Researcher: The target is a SET domain-containing protein from Candidatus Amesbacteria: MSSEDGLGIEVKYIANSAKGRGIFARRNFKRGDIIEVCPVLLIPPVDHKYLSQTVLDNYLFDWESEEDSVLLFGYGGLYNHSYTPNAQYIRDFNNKTMVVQAIKNIKEGQEIVFNYNGEPENNAPLDWIKKIE

The starting binder is a nanobody, numbered sequentially along its chain: EVQLVESGGGVVQPGGSLRLSCAASGSIKSIVLMAWYRQAPGKQRELVALIYSSGSTKSADSVKGRFTISRVNAKDTVYLQMNSLRPEDTALYYCYMITMEGNRPLQYWGQGTLVTVSS

In silico complex, binder last:
Amino acid sequence: MSSEDGLGIEVKYIANSAKGRGIFARRNFKRGDIIEVCPVLLIPPVDHKYLSQTVLDNYLFDWESEEDSVLLFGYGGLYNHSYTPNAQYIRDFNNKTMVVQAIKNIKEGQEIVFNYNGEPENNAPLDWIKKIE
Amino acid sequence: EVQLVESGGGVVQPGGSLRLSCAASGSIKSIVLMAWYRQAPGKQRELVALIYSSGSTKSADSVKGRFTISRVNAKDTVYLQMNSLRPEDTALYYCYMITMEGNRPLQYWGQGTLVTVSS
């Protein structure tokens, strides 16, 4: 926690898996801990319709309104979806960041996942996501 | 250059109250969040309460209903109001802050203020 050696997370590639890759804990996180603060790139509304026809469609997040979207920097776009998440993200409109926070204890070696619908309990289908496991 | 300075710790009887304050010194433009953590002897540091830049707050289950985090508008000061204190609340309480410098998040920790709850 006090070290400058990194965020305590890592990318792992998952061979022979539909996921391809994910973000895994390199240390224990307790419920409530801040895992990462991701700066965002605001996507102008005029660009959204073009990006929705590209691979980037799977990496865009809703922002302040339904017409606004962002791309996350940091590891932000690489976290996978789960309907039983151990993390959540919180939009910080003032600083244009996405805060990734543990909502359960997460042990070293566990994958860090959150619900792409924005709320941990939102079980709505993700028909717009091409790589759901 | 940025420092977090805690105050308000002390010795109090069970059932008593204390108010902790944490002031950030230095030039700070973009505060993402401020929080209080605590560490009791022999235990890991744990989140007590957090306030986001939006003003939304979160508290650990162990202190809900008893502790309230707040922030003075447009200032870099956060408070922790601790009511109905119990012996298990005895700990070193640390102020914590995340800021943005450009696109780089920076973390700051205070040195801590001791709270002792004993009869």
């Amino acid at each position: 926690m006090s070290s400058e050696d990194g965020l305590g997370i890592e990318v792992k590639y998952i061979a022979n898996s539909a996921k391809g890759r994910g973000i895994f804990a390199r240390r224990n996180f307790k419920r409530g801990d801040i895992i990462e603060v991701c700066p965002v790139l605001l996507i102008p509304p005029v660009d959204h319709k073009y990006l929705s026809q590209t691979v980037l469609d799977n990496y865009l997040f809703d922002w302040e309104s339904e017409e606004d979207s962002v791309l996350l920097f940091g590891y932000g776009g690489l976290y996978n979806h789960s309907y039983t998440p151990n993390a959540q993200y919180i939009r910080d409109f003032n600083n244009k960041t996405m805060v990734v926070q543990a909502i359960k204890n997460i042990k070293e070696g566990q994958e860090i996942v959150f619900n792409y619908n924005g709320e941990p309990e939102n079980n709505a289908p993700l028909d717009w996501i091409k790589k759901i496991e | 250059e940025v420092q977090l300075v805690e105050s308000g710790g002390g010795v109090v009887q069970p059932g008593g109250s204390l108010r902790l304050s944490c002031a950030a010194s230095g030039s700070i433009k973009s505060i993402v969040l401020m929080a209080w953590y605590r560490q009791a002897p022999g235990k890991q540091r744990e989140l007590v309460a957090l306030i986001y830049s939006s003003g939304s707050t979160k508290s650990a289950d162990s202190v809900k209903g008893r502790f309230t985090i707040s922030r003075v508008n447009a200032k870099d000061t956060v408070y922790l109001q601790m009511n109905s204190l119990r012996p298990e609340d005895t700990a070193l309480y640390y102020c914590y802050m995340i800021t943005m410098e450009g696109n780089r998040p920076l973390q700051y920790w205070g040195q801590g203020t001791l709270v002792t709850v004993s009869s």

Where does it sit?

Modeller: On target strands bearing V37, P39, I90, D92, T97, V99 and Q101, and loops including R31 to I34, N94 and N95. All structures and outcomes here are computed, with no measurements behind them.

Researcher: Binder S53, in CDR2, hydrogen-bonds to target D92 and N94. Is S53H a predicted gain or loss?

Modeller: A large predicted loss. No reliable pose emerges; histidine may be too bulky beside that loop.

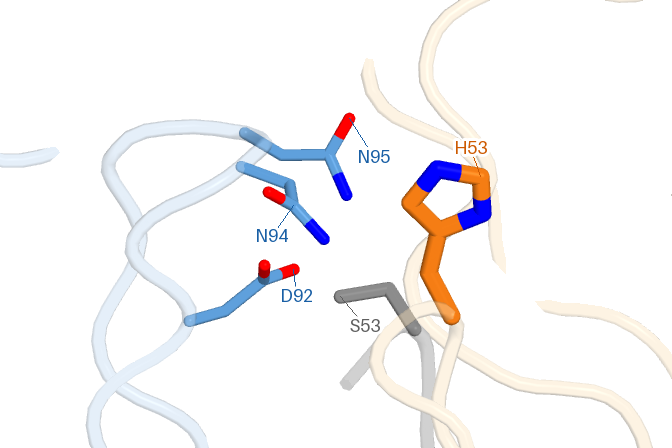
S53H overlaid on the earlier pose near target D92, N94 and N95, with the old side chain gray, the new orange and target residues blue. In every panel, a dashed line is a polar contact in that particular model; some don't hold up in repeat predictions, and the text doesn't count them.

Researcher: Binder I31, in CDR1, makes a backbone hydrogen bond to target N95. Summarise the consequence of I31T.

Modeller: Reduced predicted binding, with an uncertain pose. Threonine keeps the backbone, so that contact doesn't explain it.

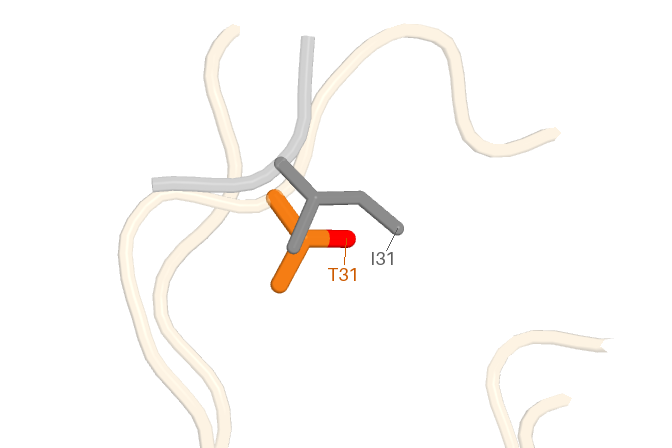
The binder's I31T mutation.

Researcher: Would S53N, replacing the serine bonded to target D92 and N94, loosen the modelled grip?

Modeller: Yes, the modelled grip loosens. Placement is unclear; even polar asparagine may be too long here.

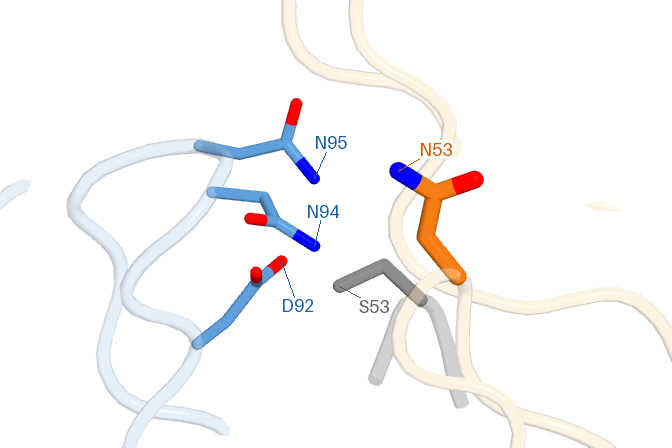
S53N overlaid on the earlier pose near target D92, N94 and N95.

Researcher: Binder L33, in CDR1, rests against target I34. Does L33R make the association less stable?

Modeller: Yes, predicted stability falls sharply, leaving no dependable pose. A long, charged side chain probably suits this hydrophobic spot poorly.

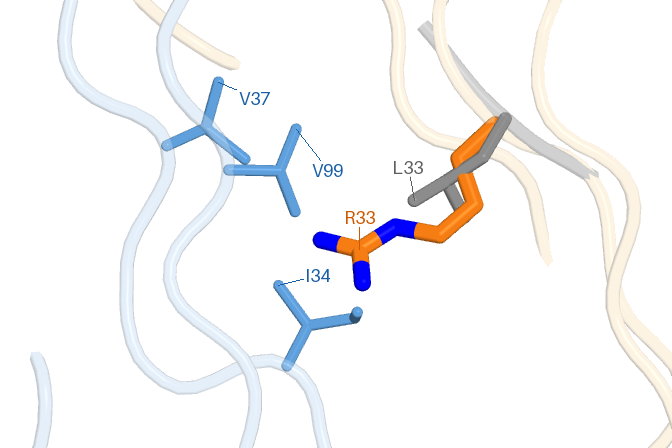
L33R overlaid on the earlier pose near target I34, V37 and V99.

Researcher: One candidate pairs I31T, at the backbone contact with target N95, with Q107Y, at a CDR3 position lacking steady contact. Better, worse or the same?

Modeller: Far worse, as predicted, and without a clear pose. I31T alone costs less, suggesting tyrosine adds harm that the contacts don't explain.

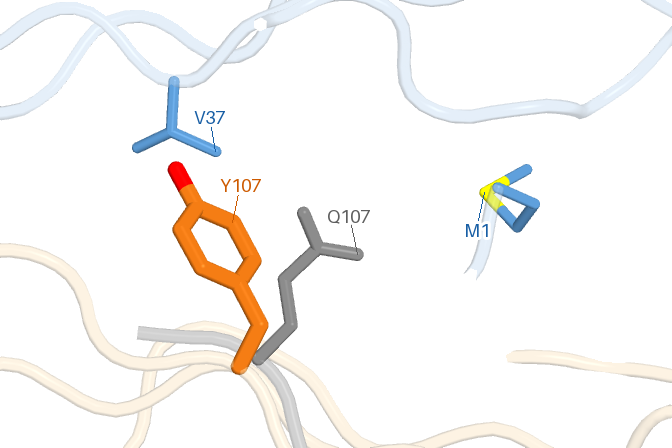
Q107Y overlaid on the earlier pose near target M1 and V37.

Researcher: Binder V32, in CDR1, nestles against target V37 and N95. Would V32I mature the predicted affinity?

Modeller: No, it greatly erodes predicted affinity. The pose is unresolved; perhaps there is no room for another carbon.

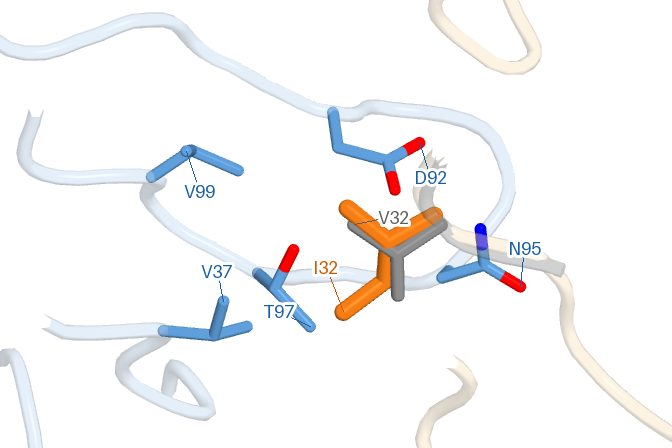
V32I overlaid on the earlier pose near target V37, N95 and T97.

Researcher: Binder S54, in CDR2, grazes target N94. Is S54G a gain or a loss?

Modeller: A large computed loss, with no trustworthy placement. Glycine may make the loop too flexible.

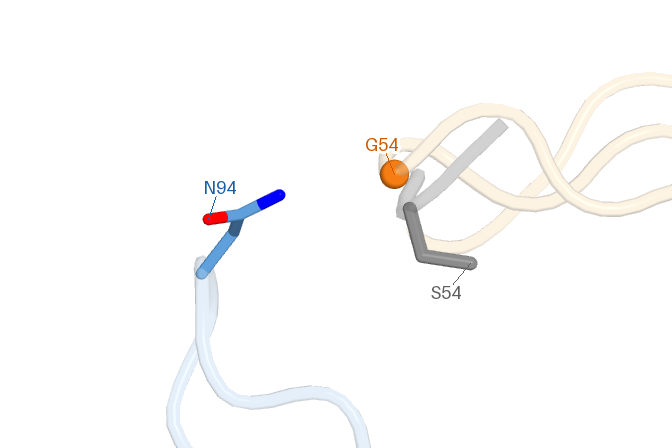
S54G overlaid on the earlier pose near target N94.

Researcher: Binder K58, in CDR2, brushes target Q101, while T99, in CDR3, has no lasting contact. Summarise K58F with T99I.

Modeller: Enhanced predicted binding, so this becomes the working design. F58 lies against target R31 and G32, while I99 still lacks a steady partner. Elsewhere, binder S53 loses a hydrogen bond to target N94, CDR3 contacts shift around target P39, and binder K64 nears the like-charged target R31. The ring plausibly helps by covering that loop, but neither mutation is tested alone.

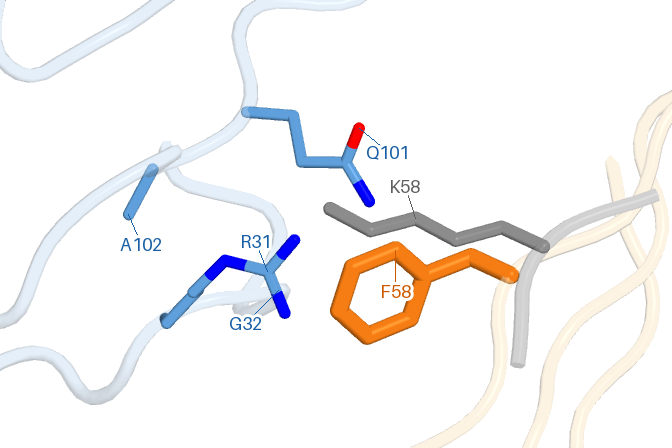
K58F with target R31, G32 and Q101.

Researcher: Binder S30, in CDR1, now hydrogen-bonds to target N95. Would S30F lose grip?

Modeller: Yes, the expected grip loosens greatly, and the pose is uncertain. Phenylalanine lacks the hydroxyl and may crowd the loop.

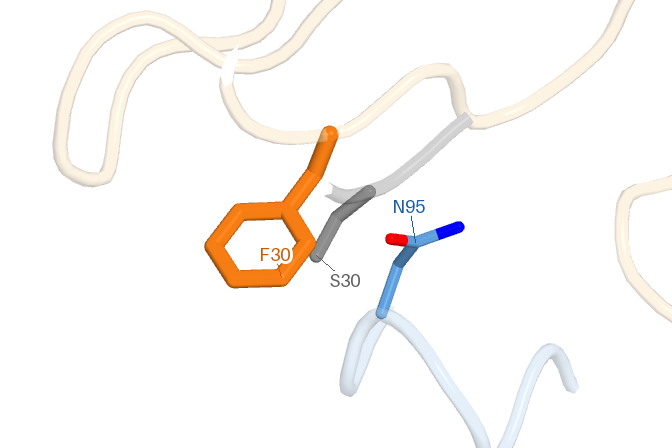
S30F with target N95.

Researcher: In CDR2, binder L50 touches target I34, and F58 covers target R31 and G32. Does L50N with F58I destabilise the association?

Modeller: Yes, it is predicted to be much less stable, with no settled pose. Polar asparagine against a hydrophobic residue, removal of the ring, or both could be responsible.

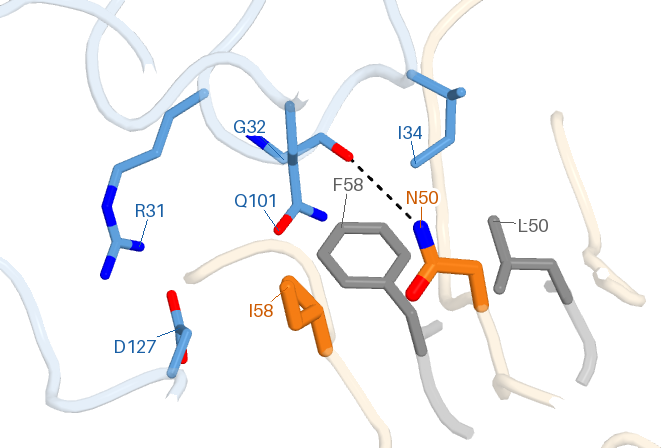
L50N and F58I with target R31, G32 and I34.

Researcher: Binder Y52, in CDR2, contacts target I90 and hydrogen-bonds to Q101. Is Y52M better, worse or the same?

Modeller: Better in the predictions, and it joins the working design. M52 meets target V99. Flexible methionine may fit this hydrophobic strand surface well enough to outweigh the lost hydrogen bond.

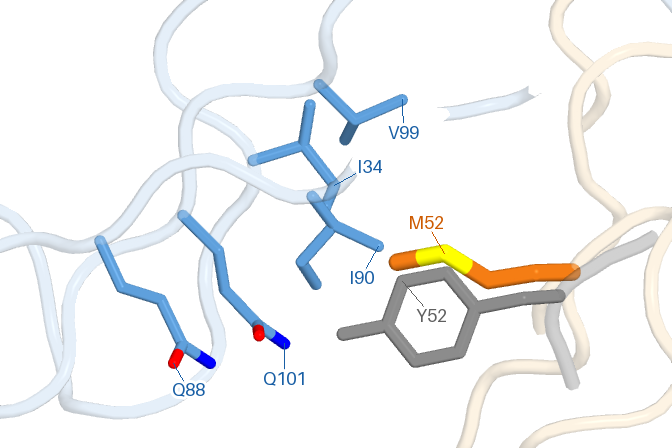
Y52M with target I90, V99 and Q101.

Researcher: Binder L33 leans on target I34, and F58 on target R31 and G32. Would L33P with F58Y mature the computed affinity?

Modeller: No, computed affinity drops steeply, and placement is unreliable. Proline may distort CDR1, or the added hydroxyl may fit poorly; their effects can't be separated.

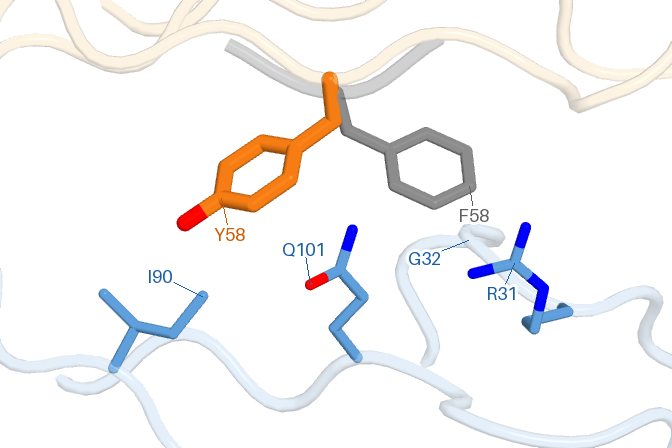
F58Y overlaid on the earlier pose near target R31 and G32.

Researcher: Binder S30 hydrogen-bonds to target N95, while Y108, in CDR3, has no regular partner. Is S30I with Y108I a gain or a loss?

Modeller: A large predicted loss. I30 rests against target N95, and I108 makes no steady contact. Binder V32 and M100 lose touch with N95, although S53 gains a hydrogen bond to it and M100 reaches target P39. Disturbed packing around N95 may matter, but either mutation could contribute.

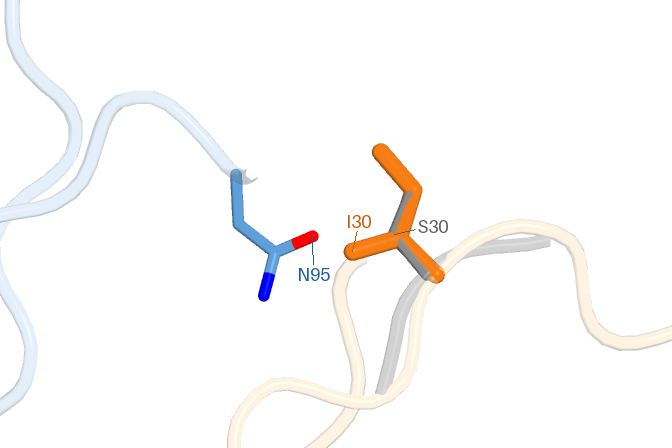
S30I near target N95, with the old binder overlaid on the new pose.

Researcher: Summarise Y108L alone, at that same unengaged binder position.

Modeller: Essentially unaltered predicted binding, so the working design keeps Y108. Leucine finds no steady partner either, which probably explains it.

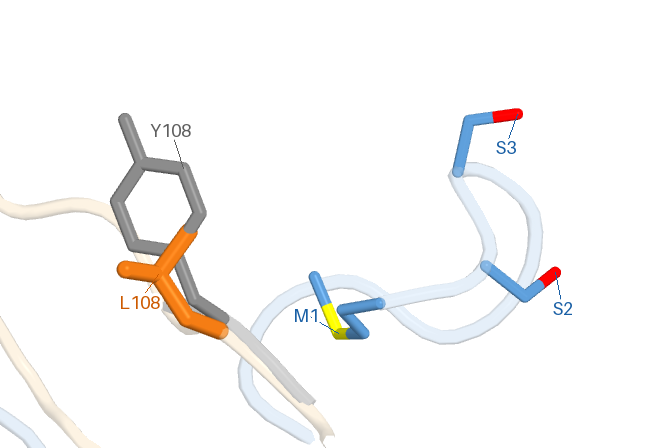
Y108L with target M1, S2 and S3.

Researcher: Binder S53 hydrogen-bonds to target D92, and Y108 remains unengaged. Would S53V with Y108P lose grip?

Modeller: Yes, the modelled grip is far looser, with no convincing pose. Valine removes the hydroxyl and proline may bend CDR3; either could be the cause.

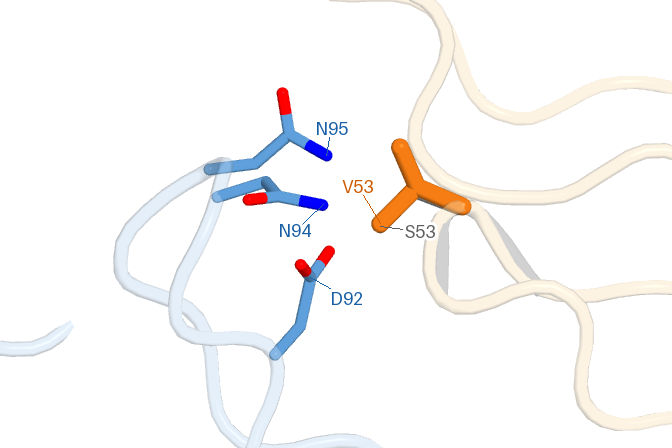
S53V overlaid on the earlier pose near target D92, N94 and N95.

Researcher: Binder S30 bonds to target N95, and L33 touches target I34. Does S30N with L33V make the association less stable?

Modeller: No, it is predicted to become more stable, and both are kept. N30 only skims N95, while V33 retains I34. Binder M52 gains contact with target Q101, S56 with target I90, and S53 hydrogen-bonds to N95, while some contacts with target M1, P39 and N95 go. Smaller valine may let CDR2 settle closer, though neither mutation is isolated.

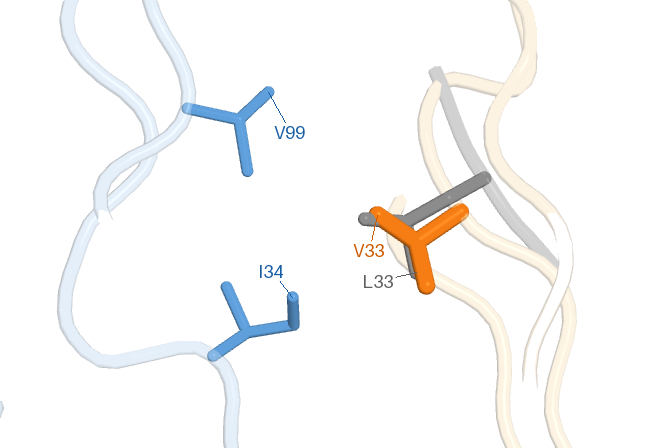
L33V with target I34 and V99.

Researcher: Which candidate is best overall?

Modeller: The one carrying S30N, L33V, Y52M, K58F and T99I: EVQLVESGGGVVQPGGSLRLSCAASGSIKNIVVMAWYRQAPGKQRELVALIMSSGSTFSADSVKGRFTISRVNAKDTVYLQMNSLRPEDTALYYCYMIIMEGNRPLQYWGQGTLVTVSS

It is predicted to bind far better than the start, with moderate confidence in its interface.

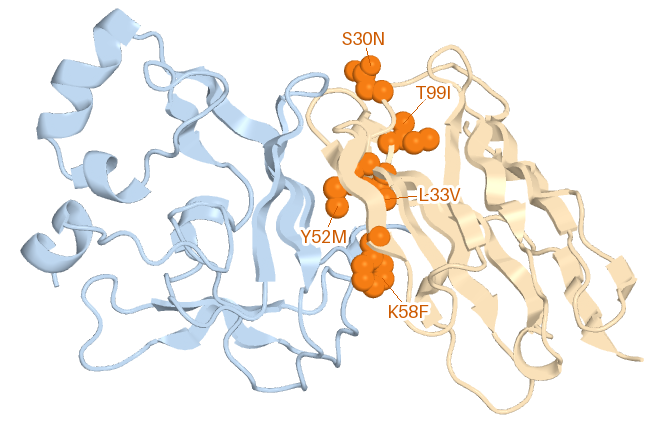
The final complex, with the target pale blue, the binder pale orange and mutated side chains as orange spheres.

Researcher: What does this target want from a binder?

Modeller: The predictions favor a hydrophobic centre: binder V32, V33, L50, I98 and P105 over target I34 and V37, and flexible M52 against target I90, V99 and Q101. At one edge, aromatic binder F58 covers target R31 and G32, while binder D61 forms a salt bridge with R31. At the other, target N95 takes hydrogen bonds from binder S53 and the backbone of binder I31.

On the binder, they favor keeping I31, V32 and the serines at 53 and 54, with a small polar residue at 30. They argue against extra bulk at 32 or 53, phenylalanine at 30, arginine at 33 and glycine at 54. Prolines at 33 or 108 and asparagine at 50 also look risky, though that evidence comes only from paired mutations.